Engineer: The target is a DUF493 domain-containing protein from Campylobacter, possibly a single domain of it: MANISGASCEKATIEYPLLWEYKAVLQNEVSAKEKIENLLKNENFKIEFSKFSKGGKFISFKIRVFVRDEKHKNAIFELLAKISKIVL

The starting minibinder has 90 residues: MSKEQREFLSFIDELLEYKLKKGKLSKAKVDFIREVVRNNVEEKLLKDPDFVEAFFFALFKDSEDMDEEEERYKSILKQWVEFIKKRAAQ

Backbone model:
Amino acid sequence: MANISGASCEKATIEYPLLWEYKAVLQNEVSAKEKIENLLKNENFKIEFSKFSKGGKFISFKIRVFVRDEKHKNAIFELLAKISKIVL
Amino acid sequence: MSKEQREFLSFIDELLEYKLKKGKLSKAKVDFIREVVRNNVEEKLLKDPDFVEAFFFALFKDSEDMDEEEERYKSILKQWVEFIKKRAAQ
Repeated sequence: MANISGASCEKATIEYPLLWEYKAVLQNEVSAKEKIENLLKNENFKIEFSKFSKGGKFISFKIRVFVRDEKHKNAIFELLAKISKIVL
Repeated sequence: MSKEQREFLSFIDELLEYKLKKGKLSKAKVDFIREVVRNNVEEKLLKDPDFVEAFFFALFKDSEDMDEEEERYKSILKQWVEFIKKRAAQ
């Protein structure tokens, strides 16, 4: 699992705080961006529309959030996951 | 874990390692995606065509300027998506 040896035998050390980028894919609806903004209104974040899927079924955003530690990063992931088909 | 699920996860690992090698993803991001996939992609979700399609979309939307090897990975994943869709229809 090593990235340097392929299979990534070891996890990267993350130096907090940092600006972490999430990629959220949601069902395409007019309110999708507003839903994310409301979820994160008390956070230091930037949101950028990225793309519609082929056929327009899904919409994706890049969301950069200033996270203080791993607990905070995971909390933001969980919030986004509640309204998203997938968060990467 | 089913054989199909294990093979799918293994292929995703290969794709992520390729993106890491090419500098398109950081090691920290690769680690994050692996954890998301392993912890949130259950066999039931792999039978859901909407989830699989969204996951495929999430993996490739930032690769609009894809090289030849990335196009190969994309083609293989499309075949996996079609396989999963057929299985979900049974």

Where do they meet?

Analyst: Binder helices 2 and 3, with the following loop, lie across the target's strands and neighbouring helix and loop residues. The target offers hydrophobic side chains, including Trp20, Phe58, Phe77 and Leu88, among many lysines. The structures and binding effects, however plausible, are predictions rather than measurements.

Engineer: If p.Asp50Glu, in helix 3, is the only difference from the start, does predicted binding remain the same?

Analyst: Yes, it is expected to stay about the same, so the start remains the running best. Aspartate forms a salt bridge with target Lys57. The longer glutamate instead hydrogen-bonds to target Ser53 and the backbone from Gly55 to Lys57. Binder Asp48 also takes over from Glu53 in pairing with that lysine. The gains and losses may cancel.

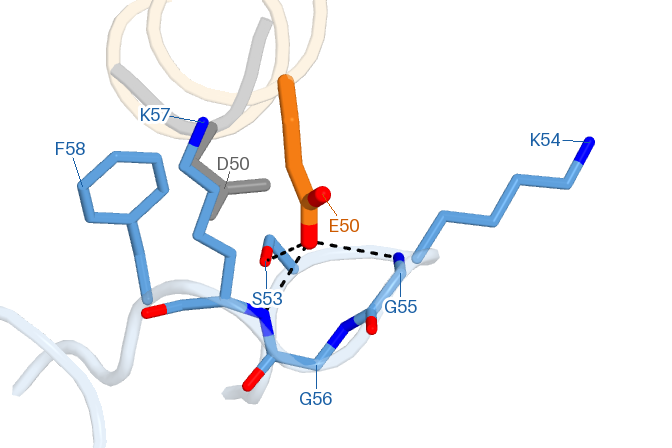
Here p.Asp50Glu is shown near target Ser53 to Phe58, with the old binder laid onto the new pose, the old side chain gray, the new one orange and target residues blue. Dashes in these pictures mark polar contacts in a single prediction; the text follows the consensus of the predictions, so the two can differ.

Engineer: Would p.Ile33Val, in helix 2, strengthen the modelled grip?

Analyst: No, it weakens the predicted grip and is dropped. Both side chains rest on target Leu88, but valine is one carbon smaller and may fill the space less well. Farther away, binder Asp50 and Glu53 lose their salt bridges to target Lys57.

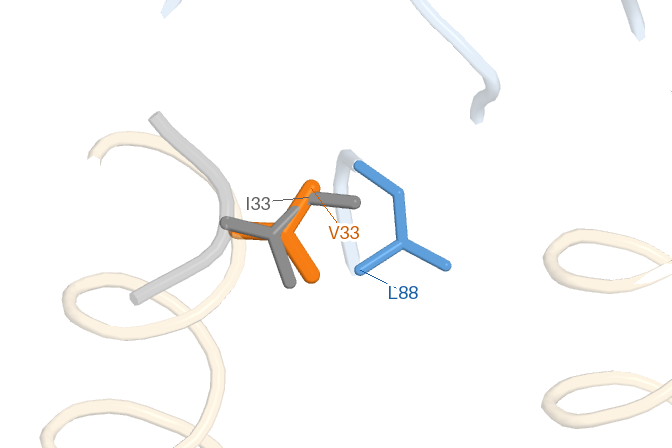
The replacement p.Ile33Val is shown beside target Leu88.

Engineer: I'm curious whether p.Ala28Glu, also in helix 2, is predicted to leave the target bound more firmly.

Analyst: No, far less firmly in the prediction, so alanine stays. Both residues touch target Ile14 and Trp20, but glutamate brings bulk and charge to a hydrophobic patch, probably a poor fit. The binder shifts, and its Lys27 and Asp31 lose hydrogen bonds to the target backbone at Glu10 and Ala12.

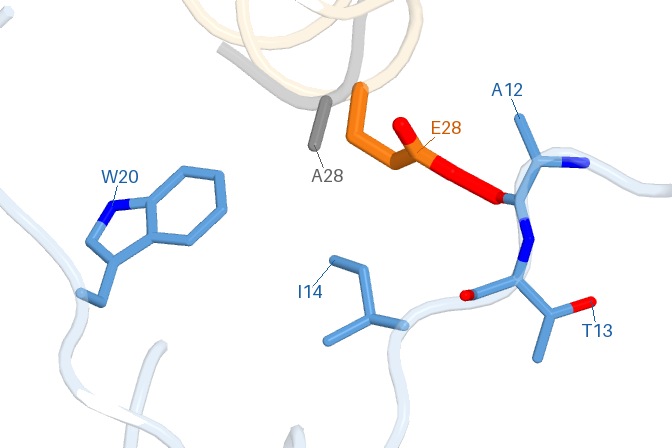
The replacement p.Ala28Glu is shown with target Ala12, Thr13, Ile14 and Trp20.

Engineer: With only p.Phe32Val changed, in the same helix, does computed binding remain the same?

Analyst: No, it is predicted to increase greatly, and this design becomes the running best. Phenylalanine reaches target Trp20, Tyr22, Phe77 and Leu88, whereas valine keeps only Trp20. Binder Val36 picks up target Ile86, while binder Ala54 leaves target Lys85. The smaller residue might let the helix settle differently, but the contacts do not explain so large a gain.

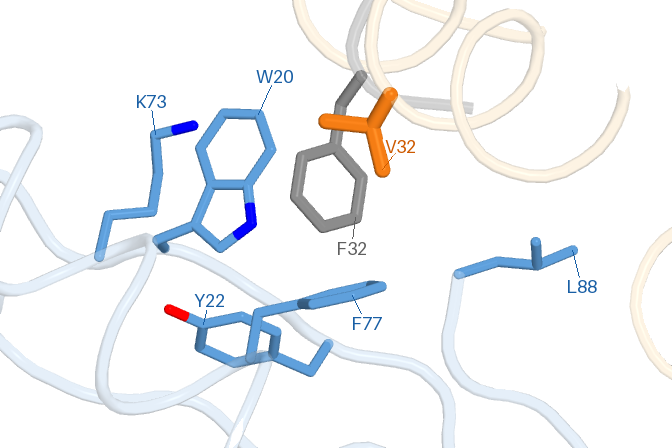
The replacement p.Phe32Val is shown among target Trp20, Tyr22, Lys73, Phe77 and Leu88.

Engineer: Would adding p.Lys29Tyr, a turn earlier, strengthen the predicted grip?

Analyst: No, the modelled grip is much weaker, so lysine is kept. It lies against target Leu88 and hydrogen-bonds to the target backbone at Glu21 and Leu88. With tyrosine, the binder cannot be placed reliably. A rigid ring probably cannot reproduce the links made by lysine's flexible chain and amino group.

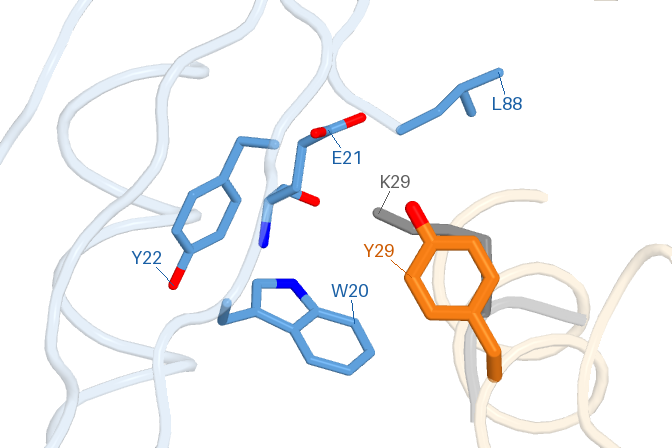
The p.Lys29Tyr variant is laid onto the earlier pose near target Trp20, Glu21, Tyr22 and Leu88.

Engineer: Is p.Leu45Phe, in a binder loop, expected to hold the target more firmly than the running best?

Analyst: No, it is expected to hold less firmly and is set aside. Neither residue keeps steady contact with the target. Elsewhere, binder Asp48 and Ala54 gain contact with target Lys85, and binder Glu53 leaves target Phe58. These changes offer no clear explanation.

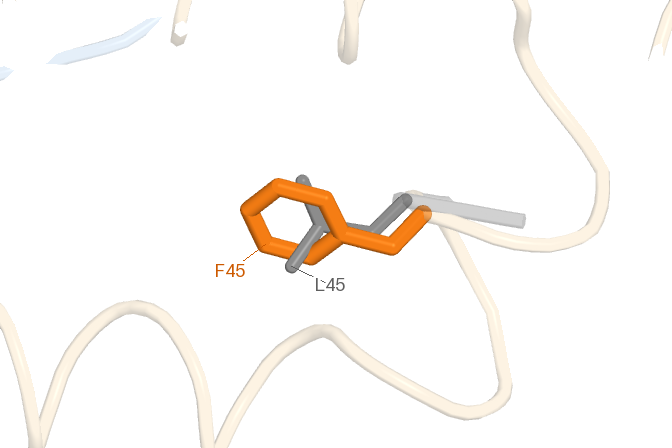
The replacement p.Leu45Phe is shown with no target residue near enough to draw.

Engineer: If p.Ile33Tyr/p.Phe57Asn alters helices 2 and 3 together, does predicted binding remain the same?

Analyst: No, computed binding falls sharply, and neither replacement is kept. Binder Ile33 touches target Leu88, while binder Phe57 spreads over target Val25, Lys51, Phe52, Ser53, Phe58 and Ser60. The variant has no dependable placement. Tyrosine may crowd its site, and small, polar asparagine may leave a gap, but this design cannot separate the two effects.

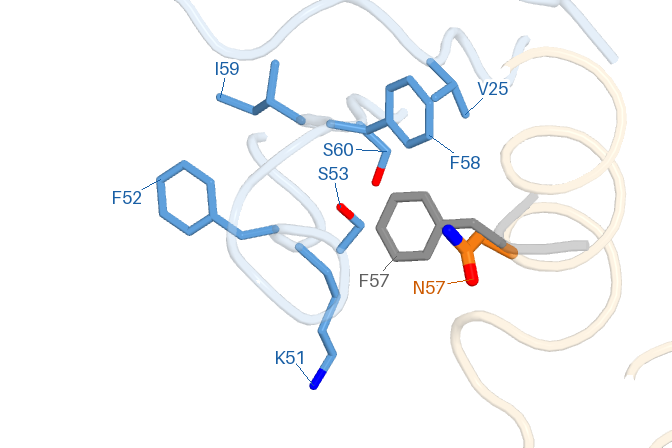
The replacement p.Phe57Asn is shown on the earlier pose near target Val25, Lys51 to Ser53 and Phe58 to Ser60.

Engineer: Would p.Lys27Phe, in helix 2, tighten the computed grip?

Analyst: No, it greatly weakens the predicted grip, so the running best stands. Lysine touches target Ala12, and phenylalanine keeps that contact while adding target Lys11. The contacts do not account for the decline.

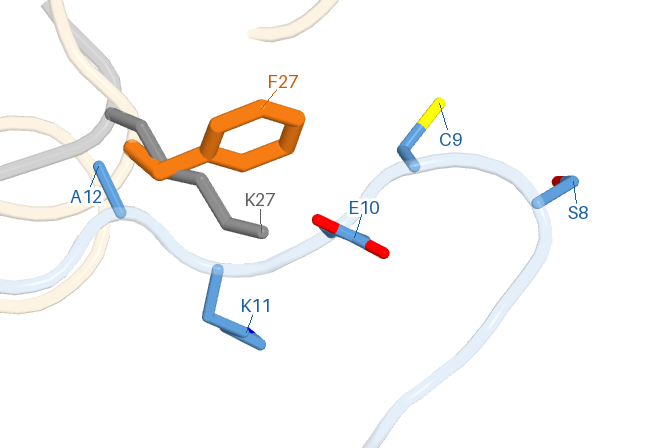
The replacement p.Lys27Phe is shown beside target Ser8 to Ala12.

Engineer: I wonder whether p.Phe51Glu, in helix 3, gives a firmer predicted hold.

Analyst: No, the modelled hold is about as firm, and the replacement is not retained. Phenylalanine rests on target Ile86, while glutamate lies against target Lys85 without forming a salt bridge. The backbone of binder Phe60 gains a hydrogen bond to target Lys51. The ring appears dispensable here.

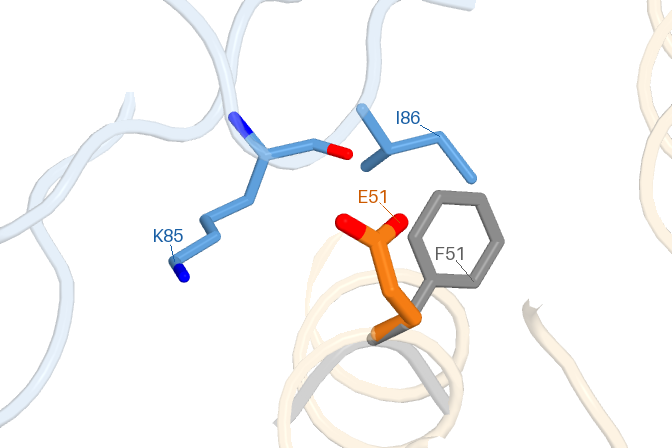
The replacement p.Phe51Glu is shown with target Lys85 and Ile86.

Engineer: If p.Ile33Phe, in helix 2, is the sole difference from the running best, is modelled binding unchanged?

Analyst: No, it is predicted to drop steeply, so isoleucine stays. Isoleucine sits against target Leu88, but with phenylalanine the binder's position becomes uncertain. Since smaller valine and the tyrosine-containing design also fare worse, this site seems to need isoleucine's particular size and shape.

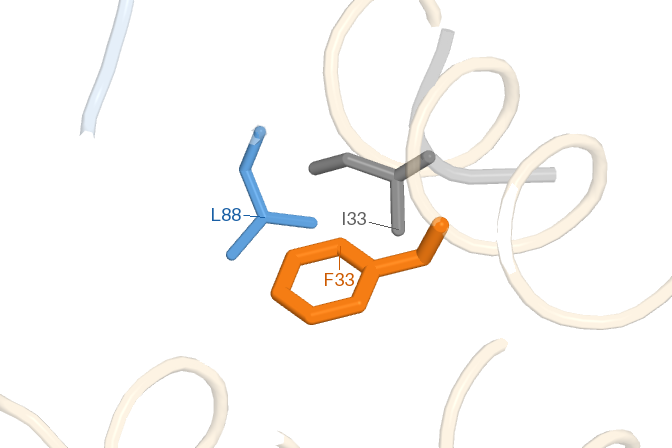
The replacement p.Ile33Phe is shown next to target Leu88.

Engineer: Would p.Val32Phe/p.Phe51Lys, across helices 2 and 3, strengthen the predicted grip?

Analyst: Yes, computed binding strengthens, and both replacements enter the running best. Where valine touches only target Trp20, the restored Phe32 also reaches target Tyr22, Phe77 and Leu88. Binder position 51 gives up target Ile86 and only grazes target Ser84 and Lys85. Meanwhile, binder Asp50 gains a salt bridge to target Lys85, and binder Ala54 meets target Ile86.

This design differs from the start only by p.Phe51Lys, so lysine helps when Phe32 is present, perhaps by letting its neighbours settle. Whether phenylalanine beats valine alongside that lysine remains unknown.

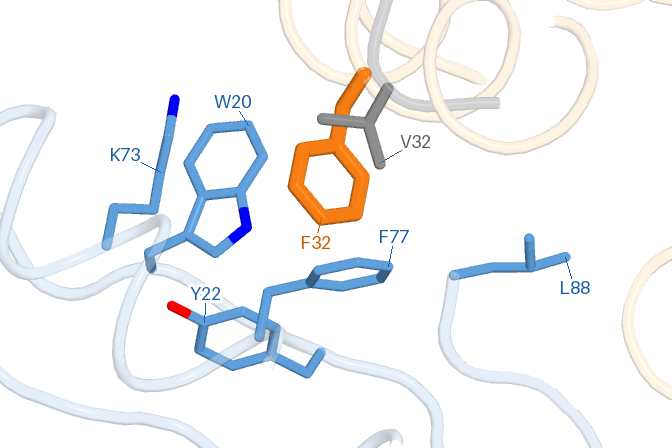
The replacement p.Val32Phe is shown among target Trp20, Tyr22, Lys73, Phe77 and Leu88.

Engineer: Is p.Lys27Tyr/p.Asp31Met, in helix 2, predicted to leave the target more firmly bound?

Analyst: No, about as firmly in the prediction, and the pair is not carried forward. Tyrosine keeps lysine's contact with target Ala12. Methionine loses aspartate's contact with target Lys11 and its hydrogen bond to the Ala12 backbone. Those links may be dispensable, or the replacements may offset each other. Either way, the Phe27 design does not establish a general rule against rings there.

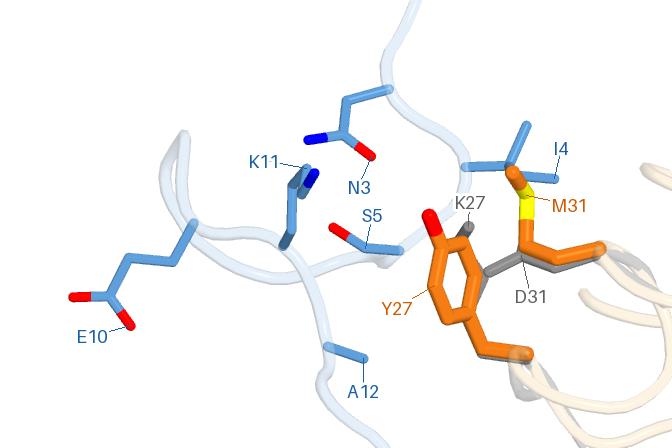
The pair p.Lys27Tyr/p.Asp31Met is shown near target Asn3 to Ser5 and Glu10 to Ala12.

Engineer: With p.Asp50Ser/p.Lys51His in helix 3, does computed binding remain the same?

Analyst: Yes, predicted binding is roughly level, so the running best is unchanged. Serine trades aspartate's salt bridges with target Lys57 and Lys85 for a hydrogen bond to Lys85. Histidine lies against that same residue, which the binder's lysine only brushes, and binder Ala54 joins it. These contacts may compensate for the lost charge pairing.

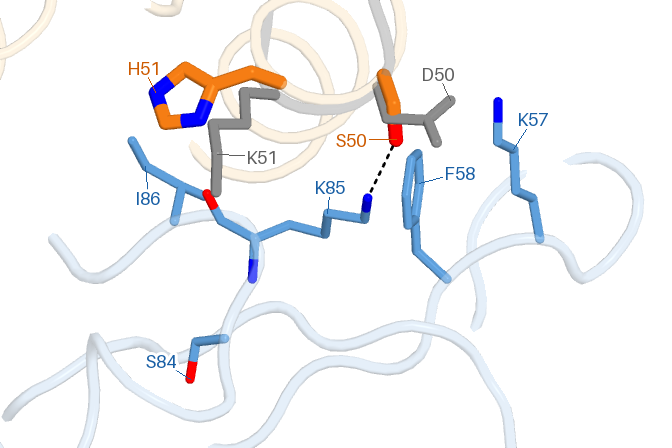
The pair p.Asp50Ser/p.Lys51His is shown with target Lys57, Phe58 and Ser84 to Ile86.

Engineer: Would p.Phe57Leu, in helix 3, strengthen the modelled grip?

Analyst: No, the predicted grip is far weaker, and phenylalanine stays. Its ring covers the broad target patch around Val25, Phe52 and Phe58, whereas the leucine design yields no trustworthy arrangement. Leucine is hydrophobic too, so the ring's broad, flat shape probably matters. That would also fit the design containing Asn57.

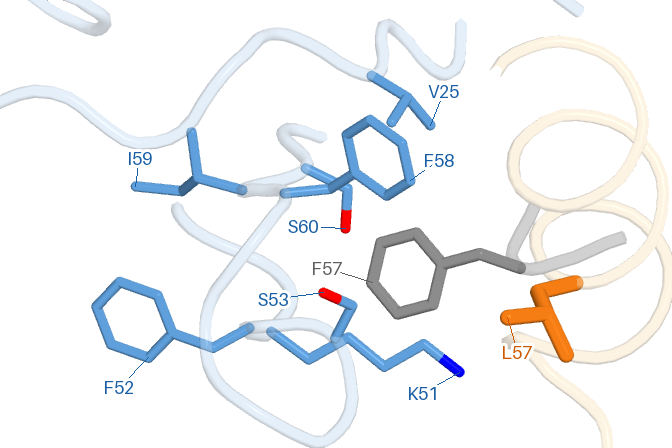
The p.Phe57Leu variant is laid onto the earlier pose near target Val25, Lys51 to Ser53 and Phe58 to Ser60.

Engineer: I'm curious whether p.Asp50Tyr, in the same helix, gives a firmer computed hold.

Analyst: No, the predicted hold is far less firm, so aspartate remains. It pairs with target Lys57 and Lys85, while the tyrosine design cannot be positioned with confidence. Glutamate is tolerated here, as is neutral serine alongside His51, so the bulky ring is a likelier cause than lost charge alone.

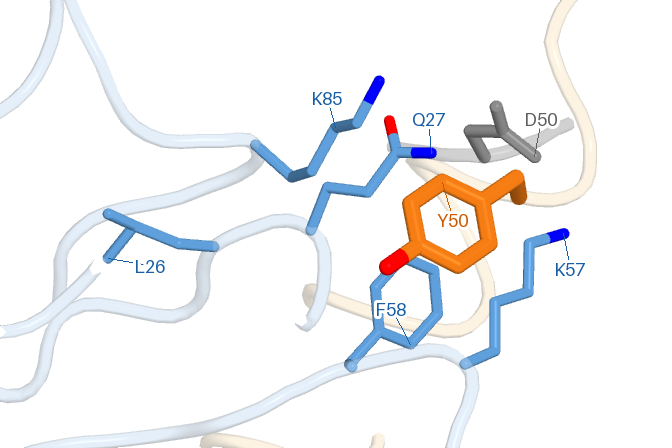
The p.Asp50Tyr variant is laid onto the earlier pose near target Leu26, Gln27, Lys57, Phe58 and Lys85.

Engineer: If p.Lys61Glu, in the loop after helix 3, is the only change, does predicted binding remain the same?

Analyst: No, it is expected to increase, making this the running best. Lysine only skims target Lys51. Glutamate lies against it, makes a backbone hydrogen bond with it, forms a salt bridge with target Lys23 and hydrogen-bonds to target Ser50 and Ser60. Binder Asp62 also gains salt bridges to target Lys23 and Lys62. Reversing the charge probably lets the loop approach this positive surface.

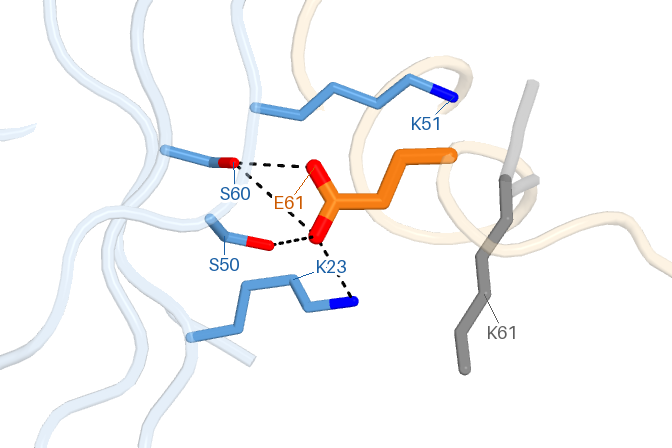
The replacement p.Lys61Glu is shown with target Lys23, Ser50, Lys51 and Ser60.

Engineer: Which design is best overall?

Analyst: The one carrying p.Phe51Lys/p.Lys61Glu ranks far above the start and has a confidently predicted interface. Its sequence is: MSKEQREFLSFIDELLEYKLKKGKLSKAKVDFIREVVRNNVEEKLLKDPDKVEAFFFALFEDSEDMDEEEERYKSILKQWVEFIKKRAAQ

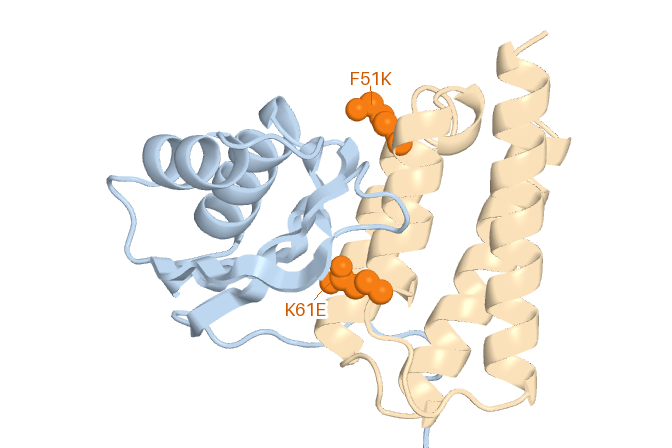
The whole final complex is shown with the target pale blue, the binder pale orange and the side chains of p.Phe51Lys/p.Lys61Glu as orange spheres.

Engineer: What does this target want from a binder?

Analyst: On binder helix 2, the predictions favor small Ala28 against target Ile14 and Trp20, Lys29 reaching the target backbone, and Ile33 fitted to target Leu88. Phenylalanine and valine at position 32 each appear in an improved design.

On helix 3, they favor aromatic Phe57 over the patch around target Val25 and Phe58, and an acidic or small polar residue at position 50 near the target's lysines. At binder position 51, lysine is preferred to phenylalanine, at least alongside Phe32. In the following loop, acidic Glu61 and Asp62 suit the surface around target Lys23 and Lys62.

The predictions disfavor glutamate at binder position 28, resizing Ile33, removing the Phe57 ring, tyrosine at 29 or 50, and phenylalanine at 27 or 45.